User: The target is a HEAT repeat domain-containing protein from Heteroscleromorpha sponges, possibly just one domain of it: MCDETISEYIERTYDPSPLRRRRALKELCPCHVRQDIPQIWQRIFQMLGDESGIVRDQALHALGDGSPSHMEAEIVEAAERLYNDPHPDVKKKARRMMNSYRKTGKWNVL

The starting binder is an antibody Fv, numbered sequentially along each chain: VH: EVQLVESGGGLVQPGGSLRLSCAASGFTFGDYWMSWVRQAPGKGLEWVANIGLLSLLTYYLDSLKGRFTISRDNAKNSLYLQMNSLRAEDTAVYYCARADGSGYFGFDPWGQGTLVTVSS VL: DIQMTQSPSSLSASVGDRVTITCRASQGIGSYLAWYQQKPGKAPKLLLYAASSLQSGVPSRFSGSGSGTDFTLTISSLQPEDFATYYCQQSDSSLITFGQGTKVEIK

Predicted complex (target, then binder):
């Protein structure tokens, strides 16, 4: 099912092209997600600070979709940090996550 | 106009306590992280604490944990710093700052600062 | 804990000079870096955030570059009002650190 090693995935997330970095995030293999691999989630959290808003947007989406429950504090912090992000899609996602979290305690609503 | 005004500084003996306040105006206070930063006389900037939008997340300079408490009251547009067990090395000008993105977007604006002097 | 090291600690320069200040992080911080200017008796003023984004109202002679661990603030042509102390600041986590400062003095 997963043809790509963790190391190969991480390498793609460092591509100098923001479009290719975004594609790496979109193409995260489901088996890597299910295995809860710390290096993958640590890299995705780092990508919330990417210079490109399209990369930050995709990183936040990935966290909203599949992040493990033991990372709740980090995810809430990320949404609070991005609350006023200048990129409109990032800002919208962060505010949606925070509004849901305030009301229900759930952040996986993207 | 965005403004931050600190108050509550003064002279205190070692082991004493002070509570600093910061009054905010000109922006939606509850939409922003807030910060305290201090500067000892003739020294550089030292971060003290950050607080998230709803007081859910607080972060401190490690050496200050247990002595200092950051808090906010969004209904009053106010940020607070409770300082207990004060020491001579806590002597500094204390600045309130708006810390968008917990500092990712920079600290802007800063208040004028309030001086805390810890001396016998 | 992320340590920020500025270089140099001080420098002397003349009006019109190109001034370069560097800031190095003890670990990768992406682009989570801001630069501040502080004049004696005043609060710091934000110059740049996100390594290279110029704050509104800051003159275009100020620019920033870098990512990861090595960052640079450049003043392309130093003006009399630019004599001040400059600080970098990382925000990779909510545990903020500042560099020790760089004092820019008139030669």
């Amino acid at each position: 099912m997963c043809d790509e090693t963790i190391s190969e995935y991480i390498e793609r997330t460092y591509d100098p092209s923001p479009l290719r970095r975004r594609r790496a995030l979109k193409e995260l293999c489901p088996c890597h997600v299910r295995q809860d691999i710390p290096q993958i989630w640590q890299r995705i959290f780092q990508m919330l600070g990417d210079e490109s808003g399209i990369v930050r947007d995709q990183a936040l989406h990935a966290l909203g979709d599949g992040s493990p429950s033991h990372m709740e504090a980090e995810i809430v912090e990320a949404a609070e940090r991005l609350y006023n992000d200048p990129h409109p899609d990032v800002k919208k996602k962060a505010r949606r996550m925070m509004n849901s979290y305030r009301k229900t305690g759930k952040w996986n609503v993207l | 106009e965005v403004q931050l005004v600190e108050s509550g500084g003064g002279l205190v003996q070692p082991g004493g306590s002070l509570r600093l306040s910061c009054a905010a105006s000109g922006f939606t206070f509850g939409d922003y992280w807030m910060s305290w930063v201090r500067q000892a006389p003739g020294k550089g900037l030292e971060w003290v604490a950050n607080i998230g939008l709803l007081s859910l997340l607080t972060y401190y300079l490690d050496s200050l944990k247990g002595r200092f408490t950051i808090s906010r009251d969004n209904a009053k547009n106010s940020l607070y710093l409770q300082m207990n067990s004060l020491r001579a090395e806590d002597t500094a000008v204390y600045y309130c700052a708006r810390a968008d993105g917990s500092g990712y977007f920079g600290f802007d604006p800063w208040g004028q600062g309030t001086l805390v002097t810890v001396s016998s | 804990d992320i340590q920020m090291t500025q270089s140099p600690s001080s420098l002397s320069a003349s009006v019109g000079d190109r001034v370069t200040i560097t800031c190095r992080a003890s670990q990768g911080i992406g682009s989570y870096l801001a630069w501040y200017q502080q004049k004696p008796g005043k609060a710091p003023k934000l110059l740049l955030y996100a390594a290279s984004s110029l704050q509104s109202g800051v003159p275009s002679r100020f620019s920033g570059s870098g990512s990861g661990t090595d960052f640079t603030l450049t003043i392309s042509s130093l003006q009399p009002e630019d004599f001040a102390t400059y600080y970098c600041q990382q925000s990779d986590s909510s545990l903020i650190t500042f560099g020790q400062g760089t004092k820019v003095e008139i030669k």

Where does it sit?

Expert: Mainly on the target's helix carrying Glu77, Glu80, Arg81 and Tyr83 and the following loop, Asn84 to Pro86. All structures and all gains, losses and neutral effects here are computational estimates, not measurements.

User: Heavy-chain Tyr104 in CDR-H3 grazes target Gly49, Asp50, Arg56 and Arg81; light-chain Ser94 hydrogen-bonds to target Glu77. How does the Tyr104Phe/Ser94Glu variant compare with the parent sequence?

Expert: It is predicted to bind far more weakly, with no reliable pose. A glutamate facing target Glu77 may be repelled, though the lost tyrosine hydroxyl could also matter.

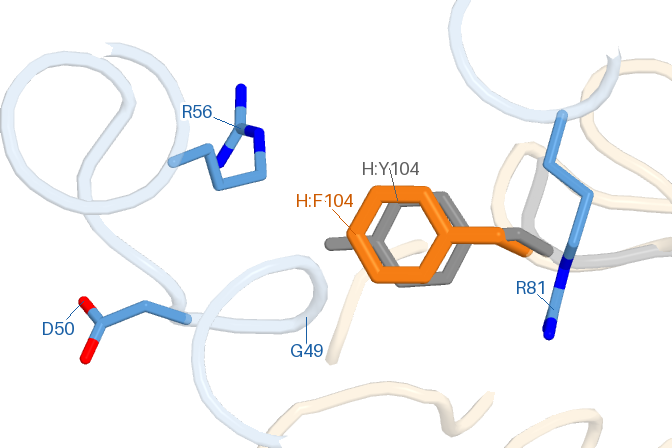
Heavy-chain Tyr104Phe near target Gly49, Asp50, Arg56 and Arg81, with the old side chain gray, the new one orange and target residues blue. These views use one predicted model apiece and draw its polar contacts as dashes; the description keeps to bonds found in a majority of the models.

User: Heavy-chain Asp31 packs against target Tyr83 and makes a backbone hydrogen bond to Asn84; heavy-chain Leu54 touches target Arg102. Is Asp31Lys/Leu54Ile likely to gain or lose affinity?

Expert: Likely to lose a great deal, and the predicted placement is uncertain. Lysine may sit poorly near target Arg95, but the two mutations cannot be separated.

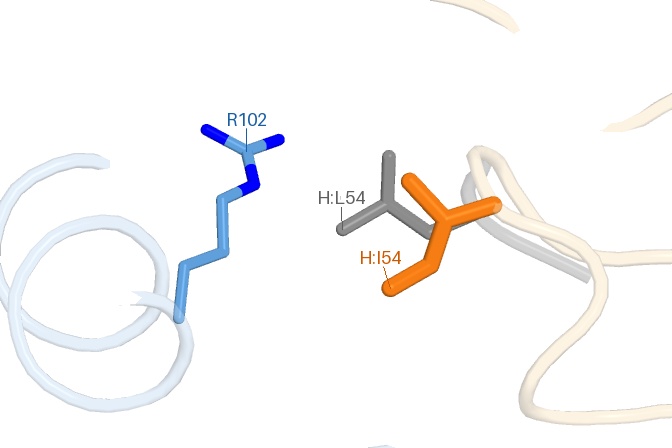
Heavy-chain Leu54Ile beside target Arg102, overlaid on the parent's pose.

User: Heavy-chain Phe105 rests on target Asp85 and Pro86. Is heavy-chain Asp31Asn/Phe105Tyr stronger or weaker?

Expert: Weaker, by prediction. Both mutations are conservative, and without a dependable pose the cause is unclear.

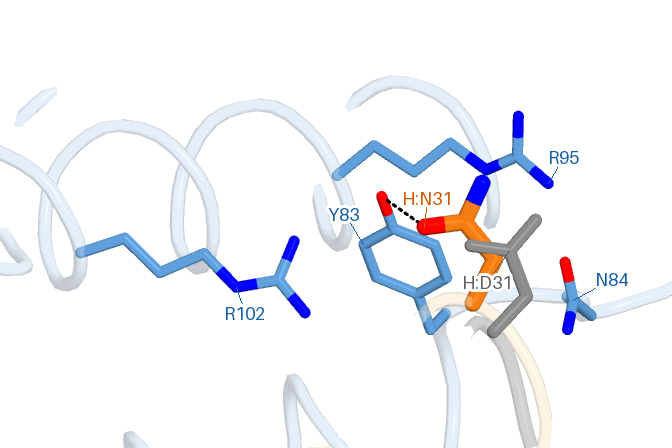
Heavy-chain Asp31Asn with target Tyr83, Asn84, Arg95 and Arg102.

User: Heavy-chain Leu57 in CDR-H2 lies against target Val76, Glu77 and Glu80. Would Leu57Pro make binding worse or better?

Expert: Better, in the predictions, so this becomes the parent sequence. Proline touches only Glu77, but heavy-chain Tyr59 now packs there too, and heavy-chain Asp31 gains a salt bridge to target Arg95. A stiffer loop may seat its neighbors differently.

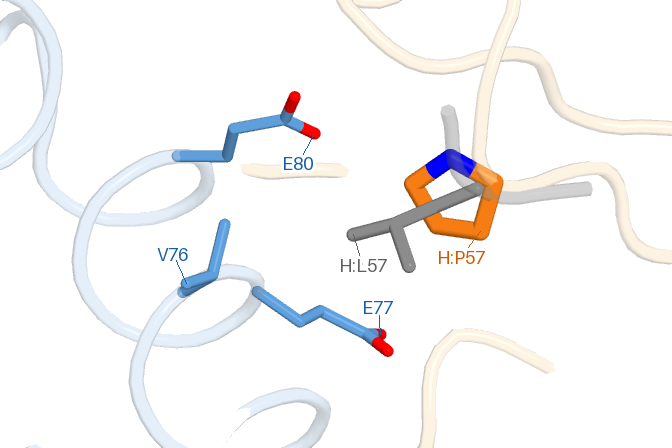
Heavy-chain Leu57Pro with target Val76, Glu77 and Glu80.

User: Heavy-chain Leu56 brushes target Glu80, and heavy-chain Asp100 packs and hydrogen-bonds with target Asn84. How does predicted affinity change with Leu56Arg/Asp100Glu?

Expert: It falls sharply, and no clear pose emerges. The longer glutamate may overshoot Asn84, or the arginine may be responsible.

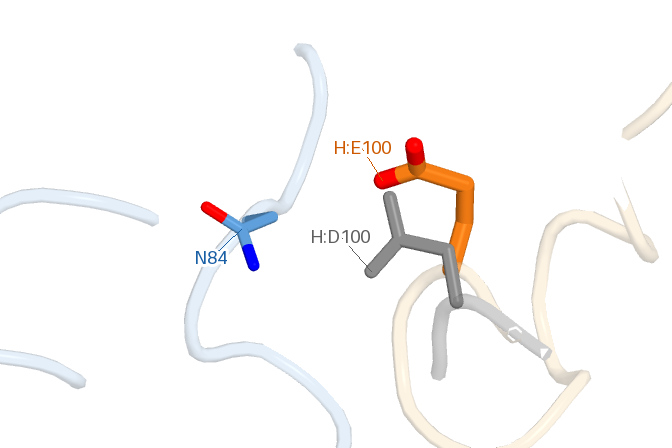
Heavy-chain Asp100Glu beside target Asn84.

User: Heavy-chain Gly101 makes a backbone hydrogen bond to target Arg81. How does Gly101Leu compare?

Expert: It is predicted to bind much more weakly, with no settled placement. Probably this close approach leaves no room for leucine, or CDR-H3 needs glycine's backbone freedom.

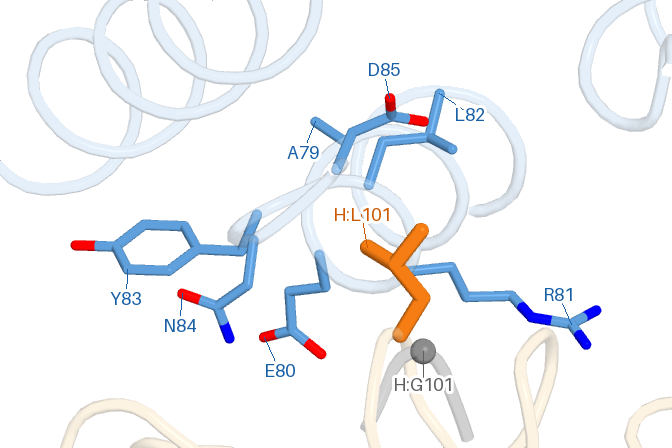
Heavy-chain Gly101Leu against target Ala79 through Asp85, overlaid on the parent's pose.

User: Heavy-chain Ser102 packs against target Arg81, which light-chain Asp92 only skims. Does Ser102Gly/Asp92Phe gain or lose affinity?

Expert: It is predicted to gain, and both mutations carry forward. Gly102 hardly reaches Arg81, while Phe92 packs on target Phe45 and Gln46. Heavy-chain Tyr104 and light-chain Tyr32 add hydrogen bonds to the target backbone, though heavy-chain Trp33 loses one. The ring plausibly covers nonpolar surface that aspartate could not, but glycine may contribute too.

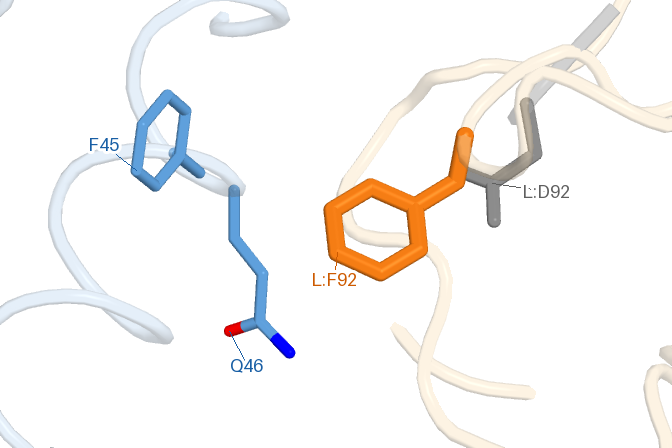
Light-chain Asp92Phe with target Phe45 and Gln46.

User: Heavy-chain Leu53 packs on target Glu80 and Tyr83, with a backbone hydrogen bond to Glu80. Light-chain Tyr32 touches target Gln46 and Gly49 and hydrogen-bonds to the Phe45 and Gly49 backbone. Is Leu53Gly/Tyr32Ile stronger or weaker?

Expert: Predicted weaker. Gly53 keeps the backbone bond but loses the packing, and Ile32 touches only Gly49. Either loss of contact could explain it.

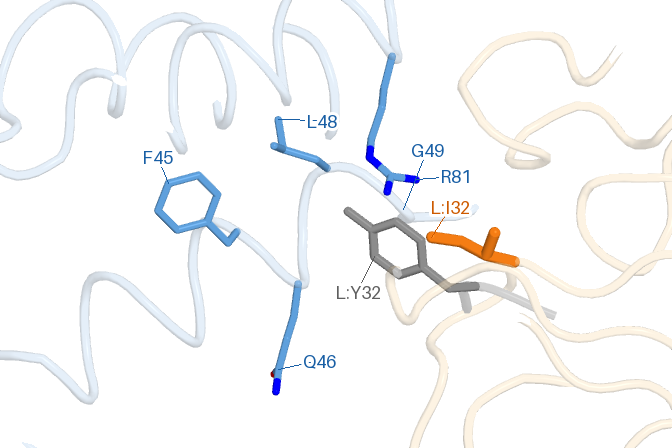
Light-chain Tyr32Ile with target Phe45, Gln46, Gly49 and Arg81.

User: Light-chain framework residue Tyr49 grazes target Pro86, and light-chain Ser91 makes a backbone hydrogen bond to target Arg81. Would Tyr49Asp/Ser91Glu be worse or better?

Expert: Much worse, as modelled, with no trustworthy pose. Even with an arginine nearby, partly burying new charges may be costly.

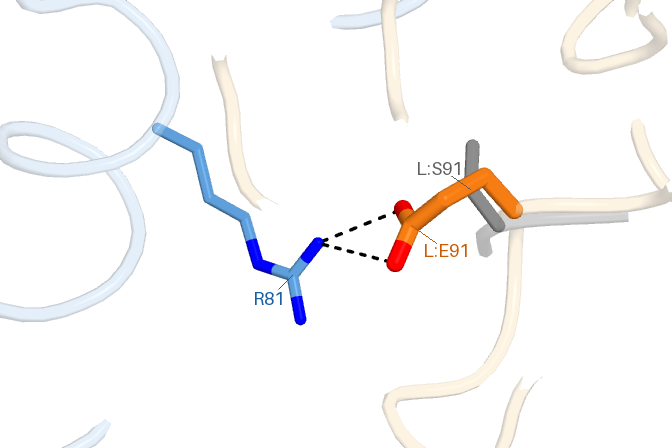
Light-chain Ser91Glu beside target Arg81.

User: At those same contacts, what does pairing heavy-chain Asp31His with light-chain Tyr49Phe do to predicted affinity?

Expert: It holds about steady, and the parent sequence stays. His31 retains the contacts with target Tyr83 and Asn84, while Phe49 makes no consistent contact. Neither the aspartate's charge nor the tyrosine's hydroxyl seems essential.

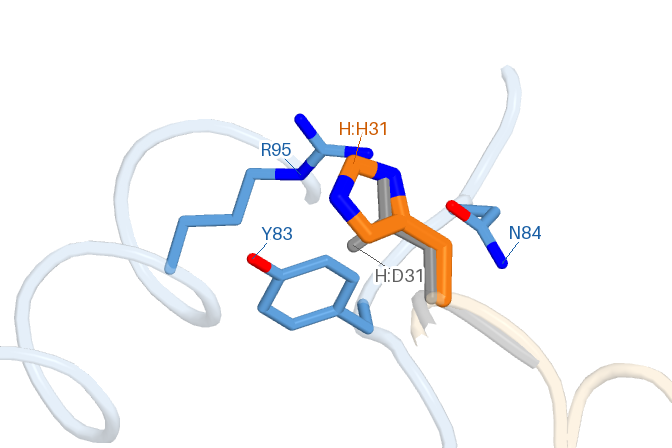
Heavy-chain Asp31His with target Tyr83, Asn84 and Arg95.

User: Heavy-chain Asp31 and Leu53 both touch target Tyr83. How does Asp31Gly/Leu53Arg compare?

Expert: It is expected to bind far more weakly, and its placement is unresolved. Arginine may be too long for position 53, and glycine removes side-chain packing at 31.

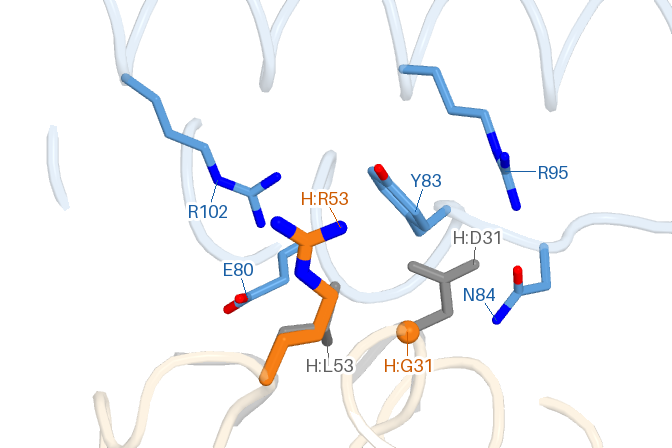
Heavy-chain Asp31Gly/Leu53Arg near target Glu80, Tyr83 and Asn84, overlaid on the parent's pose.

User: Heavy-chain Tyr32, next to Asp31, packs against target Asn84. Does heavy-chain Asp31Thr/Tyr32Thr gain or lose affinity?

Expert: A large loss is predicted, without a reliable pose. Two short, branched residues may support CDR-H1 poorly against the target's loop.

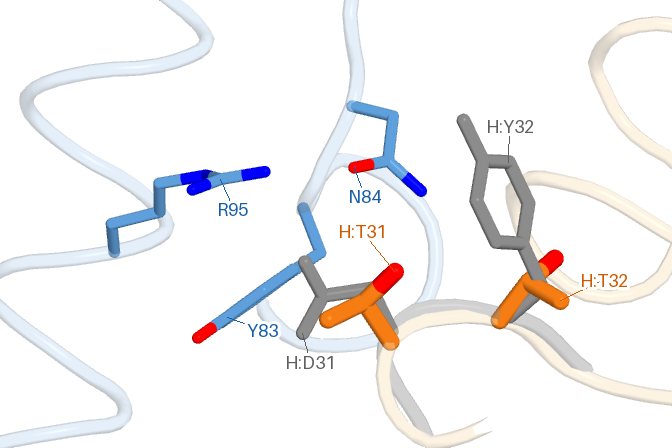
Heavy-chain Asp31Thr/Tyr32Thr near target Tyr83, Asn84 and Arg95, overlaid on the parent's pose.

User: Heavy-chain Pro57 now only skims target Glu77 and Glu80, while light-chain Tyr32 still bonds to the target's Phe45 and Gly49 backbone. Is Pro57Leu/Tyr32Ile stronger or weaker?

Expert: Predicted stronger, making it the parent sequence. The restored Leu57 packs on Glu80, and Ile32 on target Gln46 and Gly49. Heavy-chain Trp33 regains its bond to the Glu80 backbone and heavy-chain Tyr104 settles against target Leu48 and Arg81, although CDR-H1 loses contacts. The smaller isoleucine may make room for Tyr104. Its presence here also suggests, without proving, that heavy-chain Leu53Gly drives the earlier loss.

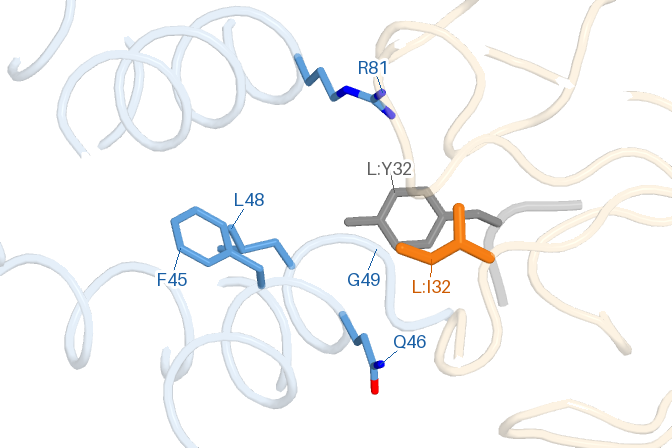
Light-chain Tyr32Ile with target Gln46, Leu48, Gly49 and Arg81.

User: Heavy-chain Leu53 still sits on target Glu80 and Tyr83. Would Leu53Phe alone be worse or better?

Expert: Far worse, by prediction. Phenylalanine keeps those contacts and neighbors gain some, but heavy-chain Leu57, Tyr104 and Phe105 lose packing on target Glu80, Gly49 and Arg56, respectively. The local contacts do not explain the drop; the ring may nudge the binder out of register.

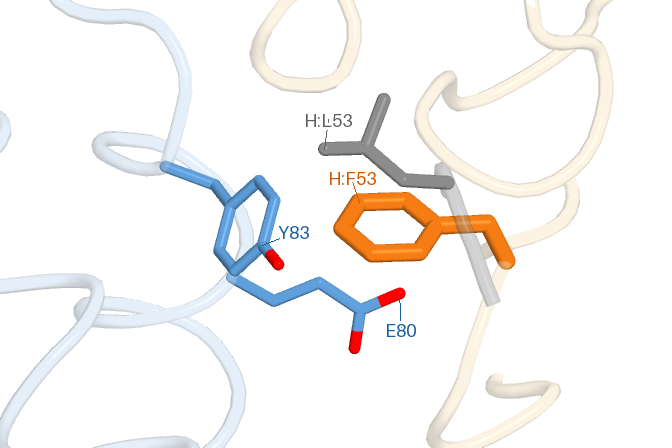
Heavy-chain Leu53Phe with target Glu80 and Tyr83.

User: Heavy-chain Gly102 brushes target Arg81, and heavy-chain Tyr104 packs among target Leu48, Gly49, Arg81 and Leu82. What does Gly102Pro/Tyr104Arg do to predicted affinity?

Expert: It falls steeply, with no clear placement. Proline may distort CDR-H3, and arginine brings positive charge to a partly nonpolar patch flanked by target arginines.

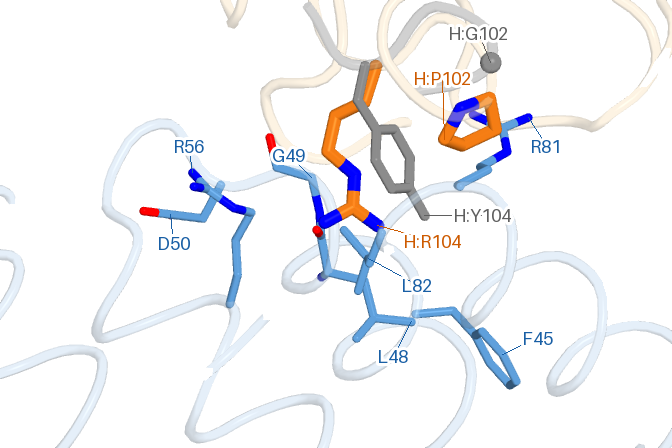
Heavy-chain Gly102Pro/Tyr104Arg near target Leu48, Arg56, Arg81 and Leu82, overlaid on the parent's pose.

User: How about heavy-chain Tyr104Lys on that patch, with light-chain Ser91Ile at the backbone bond to target Arg81?

Expert: That variant is predicted to bind much more weakly. The pose shifts, Lys104 lies against target Pro86 and the like-charged Arg56, and Ile91 has no lasting contact. Repulsion and lost aromatic packing are plausible causes, alongside the missing hydrogen bond.

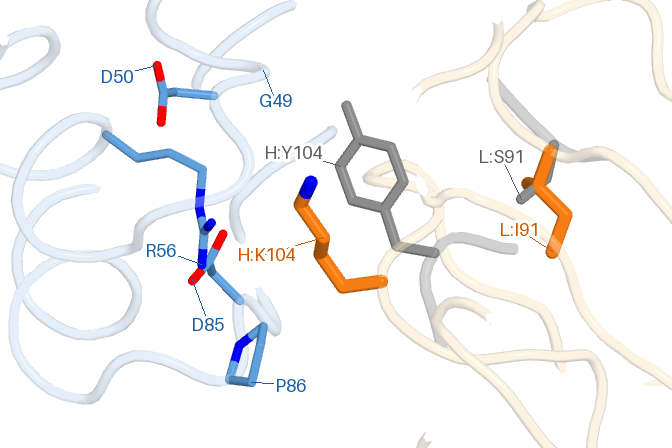
Heavy-chain Tyr104Lys/light-chain Ser91Ile near target Gly49, Arg56 and Pro86, with the parent overlaid on the variant's pose.

User: Heavy-chain Tyr32 now just grazes target Asn84, and heavy-chain Leu53 holds target Glu80 and Tyr83. Does Tyr32Phe/Leu53Val gain or lose affinity?

Expert: Likely neither; predicted affinity holds, and the parent sequence stays. Both new residues reproduce the old contacts, suggesting that a modest aliphatic side chain suffices at 53.

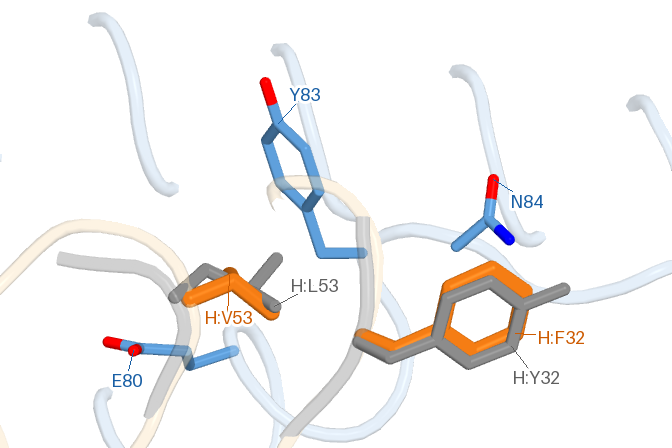
Heavy-chain Tyr32Phe/Leu53Val with target Glu80, Tyr83 and Asn84.

User: Light-chain Gly28 makes a backbone hydrogen bond to target Gln46, and light-chain Ser53 skims target Glu51. Is Gly28Asp/Ser53Arg stronger or weaker?

Expert: About equal in the predictions, so it is not kept. Asp28 adds hydrogen bonds to target Tyr14 and Gln46, and Arg53 forms a salt bridge with Glu51. At the interface's edge, these may merely replace interactions with water.

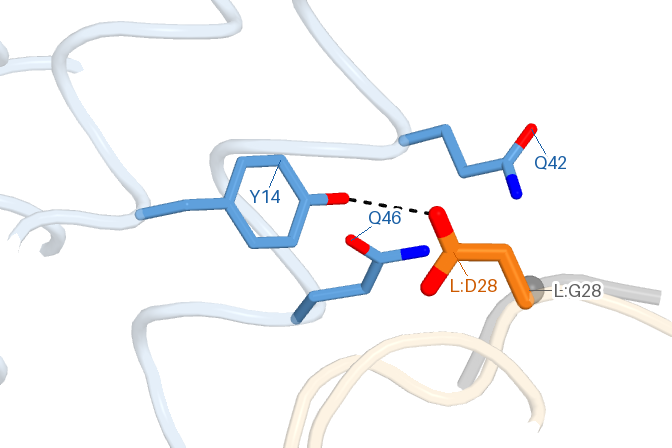
Light-chain Gly28Asp with target Tyr14, Gln42 and Gln46.

User: Which design is best overall?

Expert: The one with heavy-chain Ser102Gly and light-chain Tyr32Ile/Asp92Phe, with heavy-chain position 57 back at leucine. It is predicted to bind far better than the start, with a confidently modelled interface: VH: EVQLVESGGGLVQPGGSLRLSCAASGFTFGDYWMSWVRQAPGKGLEWVANIGLLSLLTYYLDSLKGRFTISRDNAKNSLYLQMNSLRAEDTAVYYCARADGGGYFGFDPWGQGTLVTVSS VL: DIQMTQSPSSLSASVGDRVTITCRASQGIGSILAWYQQKPGKAPKLLLYAASSLQSGVPSRFSGSGSGTDFTLTISSLQPEDFATYYCQQSFSSLITFGQGTKVEIK

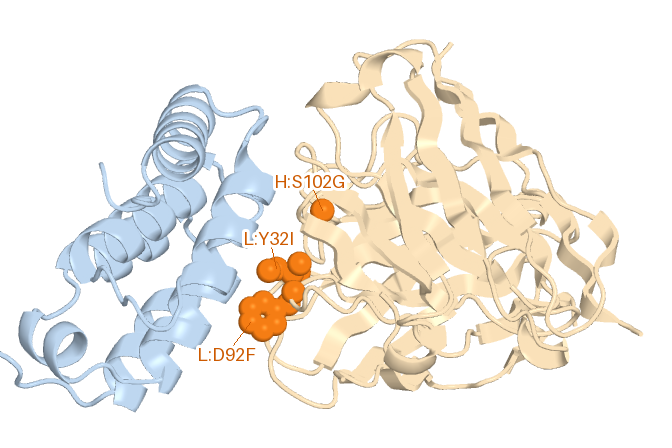
The final complex, with the target pale blue, the binder pale orange and side chains that differ from the start as orange spheres.

User: What does this target want from a binder?

Expert: The predictions favor aromatic and aliphatic packing across neighboring helices. Heavy-chain Trp33 covers target Glu77, Glu80 and Arg81, helped by heavy-chain Leu57 and Tyr59. Heavy-chain position 53 suits leucine or valine against target Tyr83. Heavy-chain Tyr104 lies on target Leu48, Gly49 and Leu82, and heavy-chain Phe105 on target Arg56 and Pro86. Light-chain Phe92 and Ile32 extend the packing over target Phe45, Gln46 and Gly49.

They also favor small residues near target Arg81: glycine at heavy-chain 101 and 102, and serine at light-chain 91. Heavy-chain 31 accepts aspartate or histidine.

The clearest things to avoid are phenylalanine at heavy-chain 53 and leucine at heavy-chain 101. Paired mutations also argue, less directly, against positive charge at heavy-chain 104 and glutamate at light-chain 91 or 94. Extra polar contacts at the rim bring no predicted gain.